Designing a minibinder against a Micrococcaceae ferredoxin

An arginine stood out at this site on the target, a ferredoxin from Micrococcaceae. It sat in a cysteine-bearing loop, within reach of two helices of a 75-residue minibinder. All structures and outcomes here were computed rather than measured, so every statement about binding is a prediction.

Target sequence: MTEDSEVPSVRVLPSDISFNVQPGMTVFQAAETNGIWWPTLCNGSVECTRCYMEVLEGEEFVSPMDETERKALDRVRWQGGPPGQERLACCAKINGDILVRRRSVRVREDADKRKEP

Starting binder: SAKRLFLRYYRRILQNGSSREIKRIFRDMKRDFRRNGYLMRKLEEAFDEAIEELDYGDIKEAKFIAYTIYYVLFQ

Structure prediction before any mutation:
């Protein structure tokens, strides 16, 4: 009996953080579940595009880009946003392991450089 | 108002090509927002990310962060 019981995972560079992404869950939602800070201003409502990521490996495992994601990325292209192979973690779901690049992804406790004056 | 305060700093950020100067502008803006009670958590995180990007010398990304703040919060 062959059972594909492995949950897909994301590995993020340069932090080298990895976490599982359950089917049906976006990469952003999975980060939250695993206590990982993923940059955002809109908490995953596909407005701010701060949750961008560059897919380095496993692009074939990333869900197709829908119209909402495409529109958000098209909007920011004119404003210095990511022009290339970036996806939004708040939109992307995965069905296999992927490797991505996104600076400033961090474990929430490790990211607690105190926000003091 | 928070919008007026942001736009004053945002104009300075857009006109500047020096990562040192833009970093100072972000730090000043963060301090003013805190003093006025406008510094909510997600905004503080965005300011801090911009400052980190400027430590890497990434002016384009810092300006993009400012744009995303403008678009989401102050448009």
């Amino acid at each position: 009996m062959t059972e594909d019981s492995e949950v897909p995972s994301v590995r993020v560079l340069p932090s080298d953080i990895s976490f599982n992404v359950q089917p049906g869950m976006t990469v952003f939602q999975a980060a939250e579940t695993n206590g990982i800070w993923w940059p955002t201003l809109c908490n995953g409502s596909v407005e701010c595009t701060r949750c961008y990521m560059e897919v380095l490996e496993g692009e074939e495992f990333v869900s197709p880009m829908d119209e909402t994601e495409r529109k958000a990325l098209d909007r920011v292209r004119w404003q210095g946003g990511p022009p290339g192979q970036e996806r939004l973690a708040c939109c992307a779901k995965i069905n296999g392991d992927i490797l991505v690049r996104r600076r400033s992804v961090r474990v929430r406790e490790d990211a607690d450089k105190r926000k003091e004056p | 108002s928070a919008k007026r305060l942001f736009l004053r700093y945002y104009r300075r950020i857009l006109q500047n090509g020096s990562s040192r100067e833009i970093k100072r502008i972000f730090r000043d803006m963060k301090r003013d927002f805190r003093r006025n009670g406008y510094l909510m958590r997600k905004l503080e995180e965005a300011f801090d990310e911009a400052i980190e990007e400027l430590d890497y010398g990434d002016i384009k990304e810092a300006k993009f962060i400012a744009y995303t703040i403008y678009y989401v919060l102050f448009q």

The arginine was target R50, and the binder approached it with helices 3 and 4. Each design was made from, and compared with, the best one up to that point, called the parent.

1. E49→Q changed a helix 3 glutamate that formed salt bridges with target R50 and R102 and rested against P39 and S104. Taken alone, the variant was predicted to bind less tightly than the parent. Glutamine kept the packing and hydrogen-bonded to target R50, but the salt bridges were gone. Since the two side chains are nearly the same size, the missing charge was the likely cause.

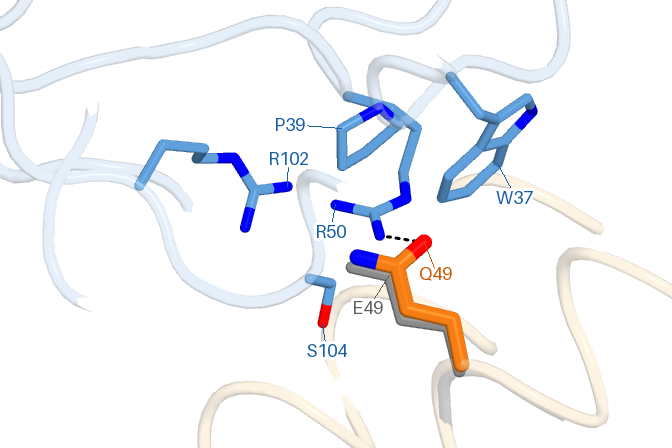
Binder E49→Q near target P39, R50, R102 and S104, with the old side chain gray, the new one orange and target residues blue. Only one of the repeated predictions is pictured each time, with dashes for its possible hydrogen bonds; the text follows the consensus of the predictions, so the two can differ.

2. I65→L replaced a helix 4 isoleucine that lay against target R50. Carrying it, the binder was expected to bind worse than the parent. Leucine still met R50, but binder E61 stopped packing against target Y52, and binder Y71 lost its hydrogen bond to target R75. Moving the side chain's branch point may have disturbed how the helix sat.

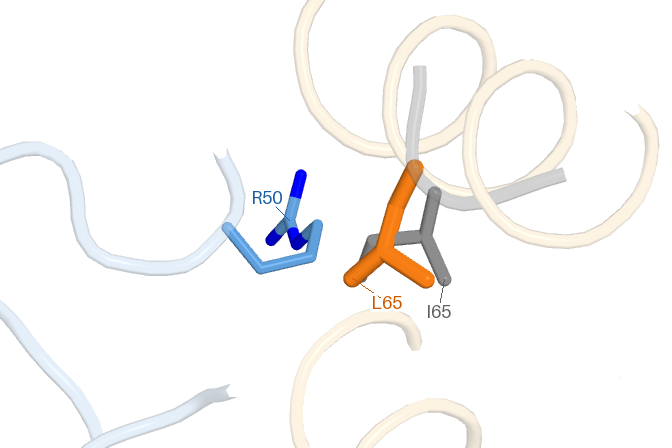
Binder I65→L beside target R50.

3. Y67→T exchanged the helix 4 tyrosine that leaned on target Q79. Computationally, this binder compared very unfavorably with the parent. Threonine made no lasting contact, and binder K60 and F64 both came away from target G80. A short, β-branched residue probably could not span the gap that the ring had filled.

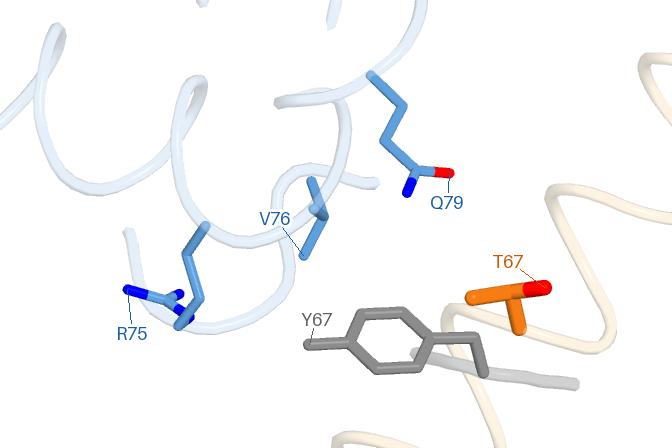
Binder Y67→T with target R75, V76 and Q79.

4. R34→F + E53→D + Y67→Q altered a helix 2 arginine with no stable target contact, a helix 3 glutamate paired with target R103, and the tyrosine on target Q79. As a set, they gave far weaker predicted binding than the parent. Binder D53 kept the salt bridge, while F34 and Q67 found no regular partner. Losing the tyrosine would fit design 3, although the other substitutions could have contributed.

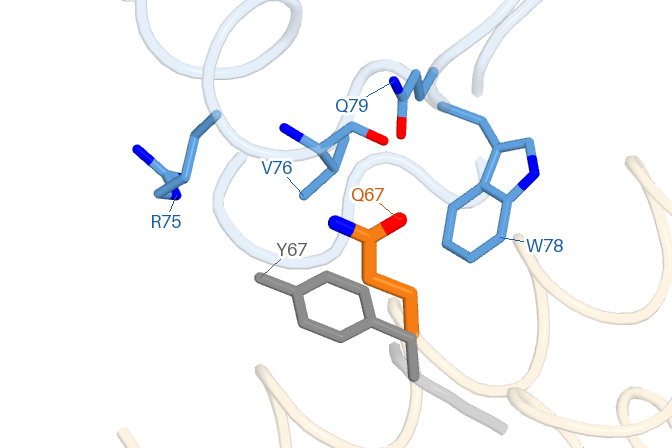
Binder Y67→Q with target R75, V76, W78 and Q79.

5. E49→L put a hydrophobic side chain in place of the glutamate bridging target R50 and R102. With it, the modelled binder bound far worse than the parent. Leucine settled against target W37 and P39 and made no salt bridges, and binder F64 lost touch with target Y52 and G80. Unlike glutamine, leucine could not offer the arginines even a hydrogen bond, which may explain the larger penalty.

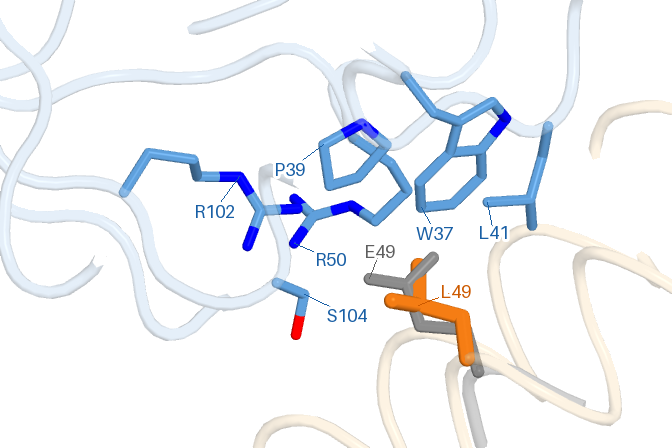
Binder E49→L among target W37, P39, R50 and R102.

6. E61→P replaced a helix 4 glutamate that paired with target R50 and both touched and hydrogen-bonded to target Y52. Computed binding compared very poorly with the parent's. Proline held no contact, and binder K60 and F64 left target G80. Proline lacks both a carboxylate and a backbone NH, so the lost interactions may have been compounded by strain near the start of the helix.

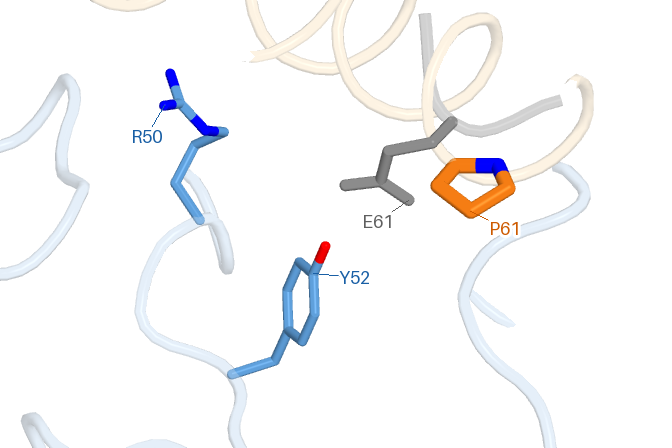
Binder E61→P with target R50 and Y52.

7. E53→R + F64→L reversed the charge facing target R103 and changed the helix 4 phenylalanine nestled among target Y52, V76, G80, G81 and P82. Taken together, they were predicted to bind less tightly than the parent. Binder R53 touched target R103 and hydrogen-bonded to Y52, but sat near the positive charge of R102. Binder L64 reached only target V76 and R77. Repulsion and reduced packing were both plausible causes.

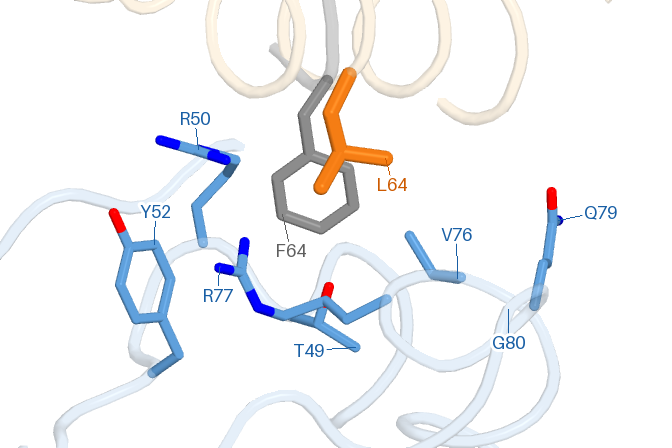
Binder F64→L with target Y52, V76, R77 and G80.

8. I69→G removed a helix 4 side chain that only grazed target L41. Carrying it, the binder was predicted to bind worse than the parent. Glycine was just as marginal, and binder Y71 gained a contact with target E47, so the contacts did not explain the result. Isoleucine may have been supporting the binder's own fold.

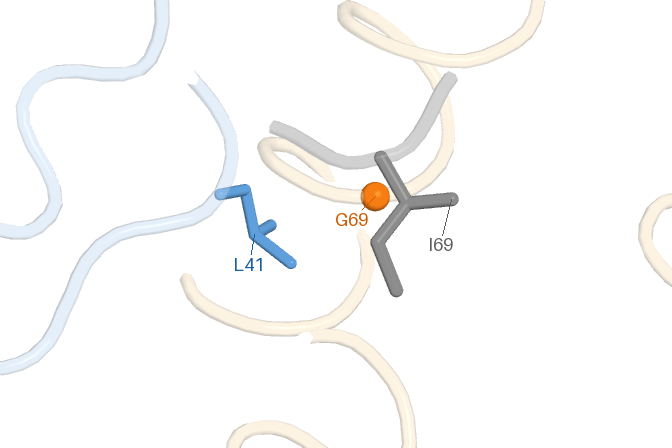
Binder I69→G near target L41.

9. K42→A + E49→T shortened two helix 3 residues, the lysine lying on target L41 and the glutamate paired with target R50 and R102. Computationally, this binder bound unfavorably compared with the parent. Alanine merely brushed target T40 and L41, and threonine scarcely reached target R50 and S104. The missing acid fit designs 1 and 5, but alanine's share could not be separated out.

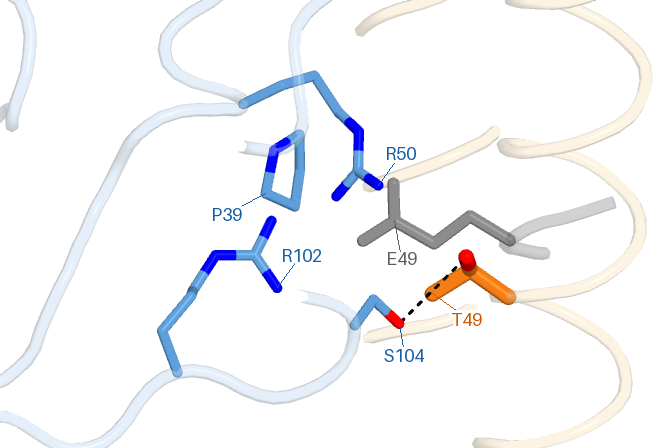
Binder E49→T with target P39, R50, R102 and S104.

10. E45→Q + T68→Q changed a helix 3 glutamate against target W37 and a helix 4 threonine against target R50. This variant was predicted to bind more tightly than the parent, and it became the new parent. Binder Q45 stayed on W37 and added a hydrogen bond to target R106. Binder Q68 hydrogen-bonded to the backbone of target C48 and T49, and to the T49 and R50 side chains. An amide can both donate and accept hydrogen bonds, which suits an exposed loop. These gains apparently outweighed losing the salt bridge from binder E61 to target R50, though neither substitution was tested alone.

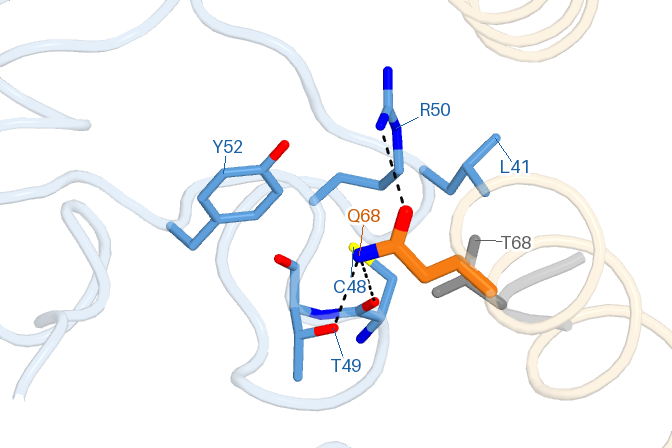
Binder T68→Q with target C48, T49 and R50.

11. K42→H + E49→T + Q68→Y replaced the lysine now lying along target W37, T40, L41 and N43, the acid between target R50 and R102, and the glutamine bonded to the target loop. With all three, modelled binding was far worse than the parent's. The binder adopted a different pose, in which H42 had no persistent partner, T49 skimmed target W37 and R106, and Y68 rested on target L41 and C48. Removing several polar anchors at once probably left too little to hold the earlier orientation.

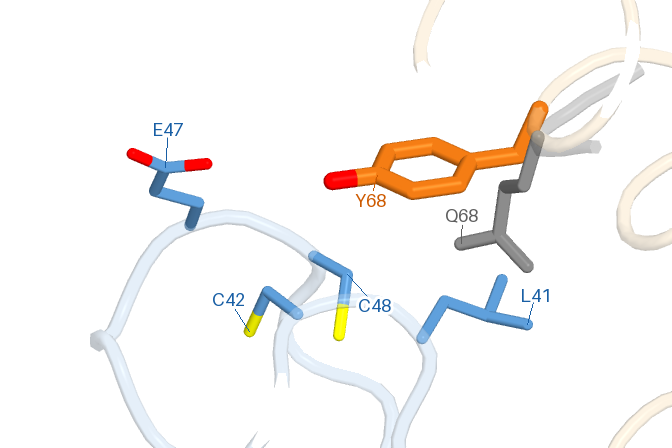
Binder Q68→Y, with the old binder laid onto the new pose, near target L41, C42, E47 and C48.

12. K42→N changed only the lysine along target W37, T40, L41 and N43. Computationally, this binder bound comparably to the parent, and the substitution was not kept. Asparagine stayed against target T40 and L41 and hydrogen-bonded to N43, while binder M40 and R41 lost their contacts with target E116. The gain and the losses may have cancelled.

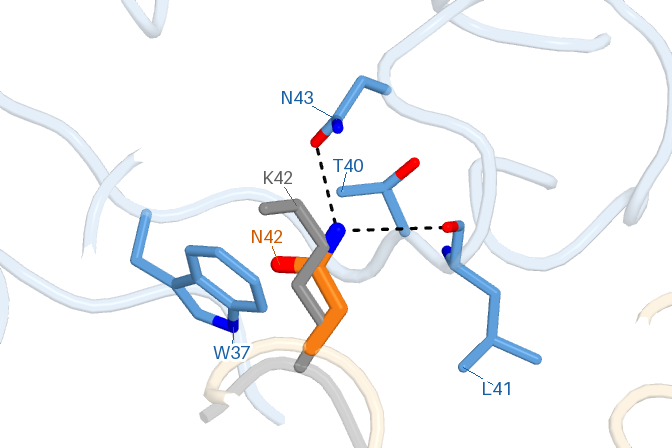
Binder K42→N with target W37, T40, L41 and N43.

13. I65→Y + Y67→T + Q75→Y altered an isoleucine now only brushing target R50, the tyrosine on target Q79, and the binder's last residue, which had no regular partner. As a group, they gave far weaker predicted binding than the parent. The binder could not be placed reliably, so there were no new contacts to interpret. Y67→T had been costly by itself in design 3 and was a reasonable suspect.

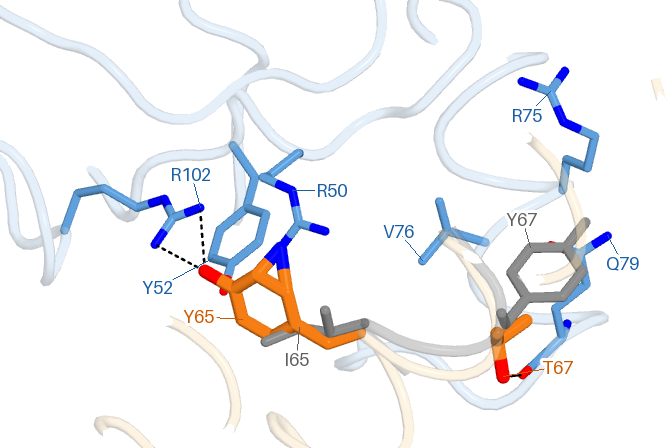
Binder I65→Y + Y67→T with target R50, Y52, V76 and Q79.

14. R41→E + F64→H changed a helix 3 arginine touching target D112, R114 and E116, along with the phenylalanine among target Y52, V76 and G80 to P82. Carrying both, the binder was expected to bind worse than the parent. Binder E41 paired with target R108 instead, while H64 hydrogen-bonded to the backbone of target V76 and touched R77. As in design 7, losing the phenyl ring's broad packing may have mattered, but a charge reversal again came with it.

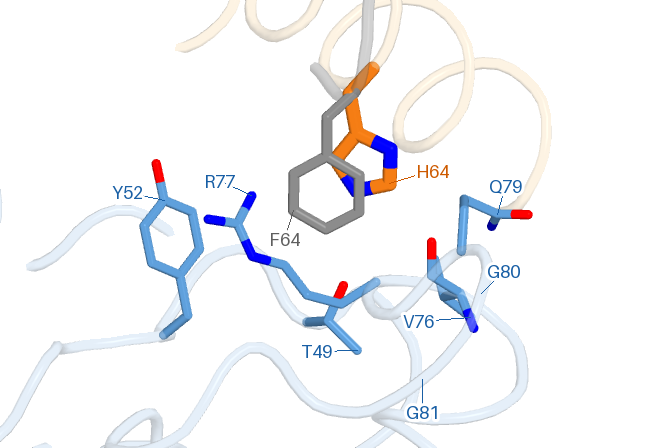
Binder F64→H with target Y52, V76, R77 and G80.

15. E49→D shortened the acid that bridged target R50 and R102 and touched S104. Computed binding was on a par with the parent's, so the parent stayed. Aspartate gave up target R102 but kept the salt bridge to R50 and hydrogen-bonded to S104. Set beside the neutral replacements, this suggested that charge mattered more here than length.

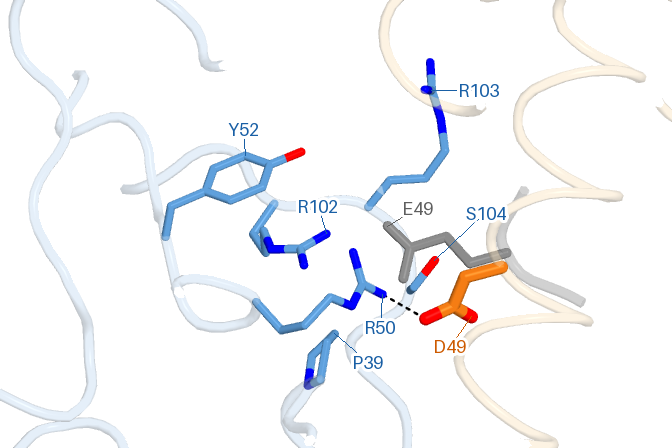
Binder E49→D with target R50, R102 and S104.

16. I69→T put a small polar residue in place of the isoleucine at the fringe of target L41. Taken alone, the variant was predicted to bind less tightly than the parent. Threonine hardly reached L41 either, and the mixed gains and losses elsewhere offered no clear explanation. Together with the glycine result, it hinted that the binder needed hydrophobic bulk here for its own packing.

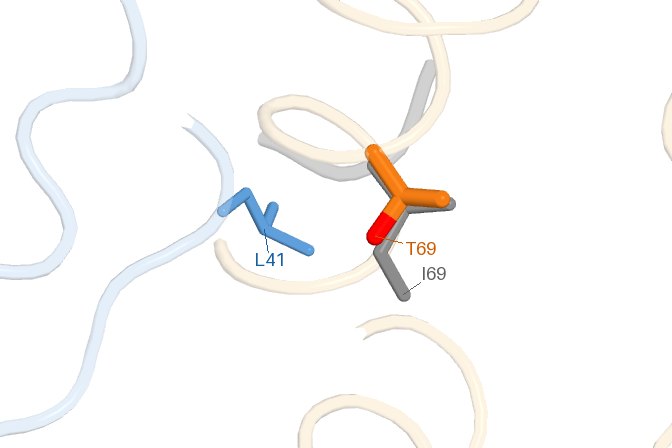
Binder I69→T near target L41.

17. E49→D + V72→Y + L73→Y shortened the acid facing target R50 and R102 and changed two helix 4 residues, a valine on target L41 and C48 and a leucine with no stable contact. Carrying these, the binder was predicted to bind better than the parent and took its place. Binder D49 again engaged target R50 and S104. Binder Y72 spread across target L41, C42, E47 and C48, and Y73 also reached L41. Since E49→D alone had made little difference, the gain likely came from the tyrosines covering more of the loop, though their separate shares were unknown.

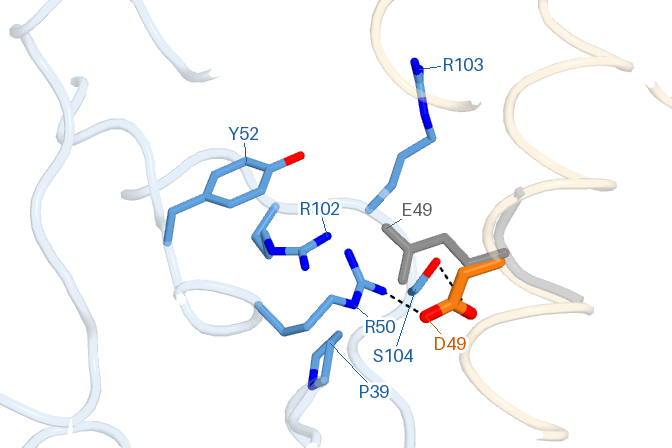
Binder E49→D with target P39, R50, R102 and S104.

18. K42→N replaced the lysine, which in this parent rested on target T40 and L41. Computationally, the binder bound favorably compared with the parent, and the substitution was carried forward. Asparagine kept that packing and hydrogen-bonded to target N43 and to the backbone of L41. The backbone bond had been absent in design 12, where the same substitution left predicted binding about unchanged. Perhaps the new tyrosines against L41 helped line up the loop with the short amide.

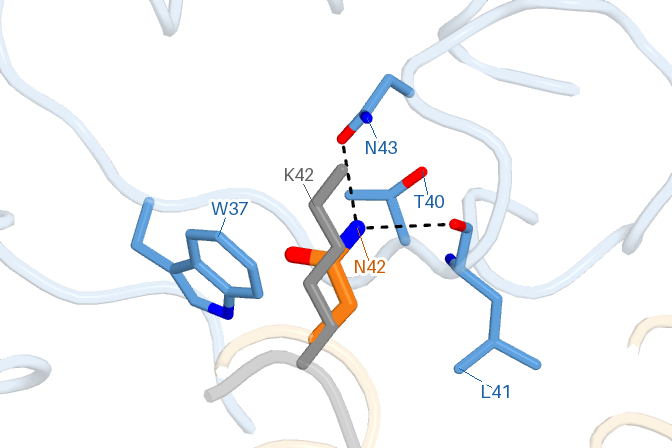
Binder K42→N beside target T40, L41 and N43.

19. D49→L + E53→P removed two helix 3 acids, the first now paired with target R50, R106 and R114 and the second with target R103. Taken together, they gave far weaker predicted binding than the parent. Leucine lay against target P39, L41 and R50, and proline made no lasting contact. The pose shifted, and binder N42 lost its hydrogen bonds to the loop. The missing charges probably hurt, and a proline within the helix may have added distortion.

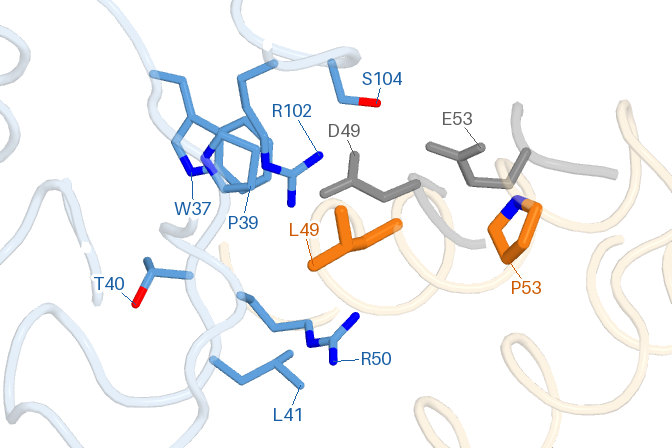
Binder D49→L + E53→P with target P39, L41, R50 and S104.

The best overall was design 18, which carried K42→N + E45→Q + E49→D + T68→Q + V72→Y + L73→Y. It was predicted to bind far better than the starting binder, and its interface was modelled with confidence.

Final binder: SAKRLFLRYYRRILQNGSSREIKRIFRDMKRDFRRNGYLMRNLEQAFDDAIEELDYGDIKEAKFIAYQIYYYYFQ

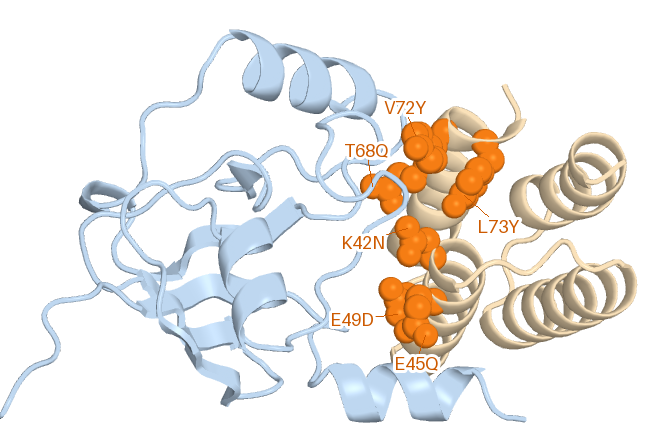
The whole final complex, with the target pale blue, the binder pale orange and the side chains that differ from the start as orange spheres.

On helix 3, the predictions favored an acidic face toward the target's arginines. Binder position 49 was the clearest case, accepting either glutamate or aspartate against target R50. In the final model, binder D48, E52, E53 and the loop residue D58 extended that pairing across target R114, R106 and R103. Amides at binder positions 42 and 68 hydrogen-bonded to the backbone of the cysteine-bearing loop, and another at 45 lay on target W37. The asparagine helped only in the later parent, and the glutamines were introduced only as a pair.

On helix 4, the predictions favored E61 beside target Y52, isoleucine at 65 and 69, and broad aromatic packing: binder F64 among target Y52, V76 and G80 to P82, Y67 on target Q79, and tyrosines at 72 and 73 over target L41. They argued against a neutral residue at 49, a smaller polar one at 67, glycine or threonine at 69, and proline in either contact helix. Charge reversals at 41 and 53 and replacements for F64 also looked best avoided, although that evidence came only from combined substitutions.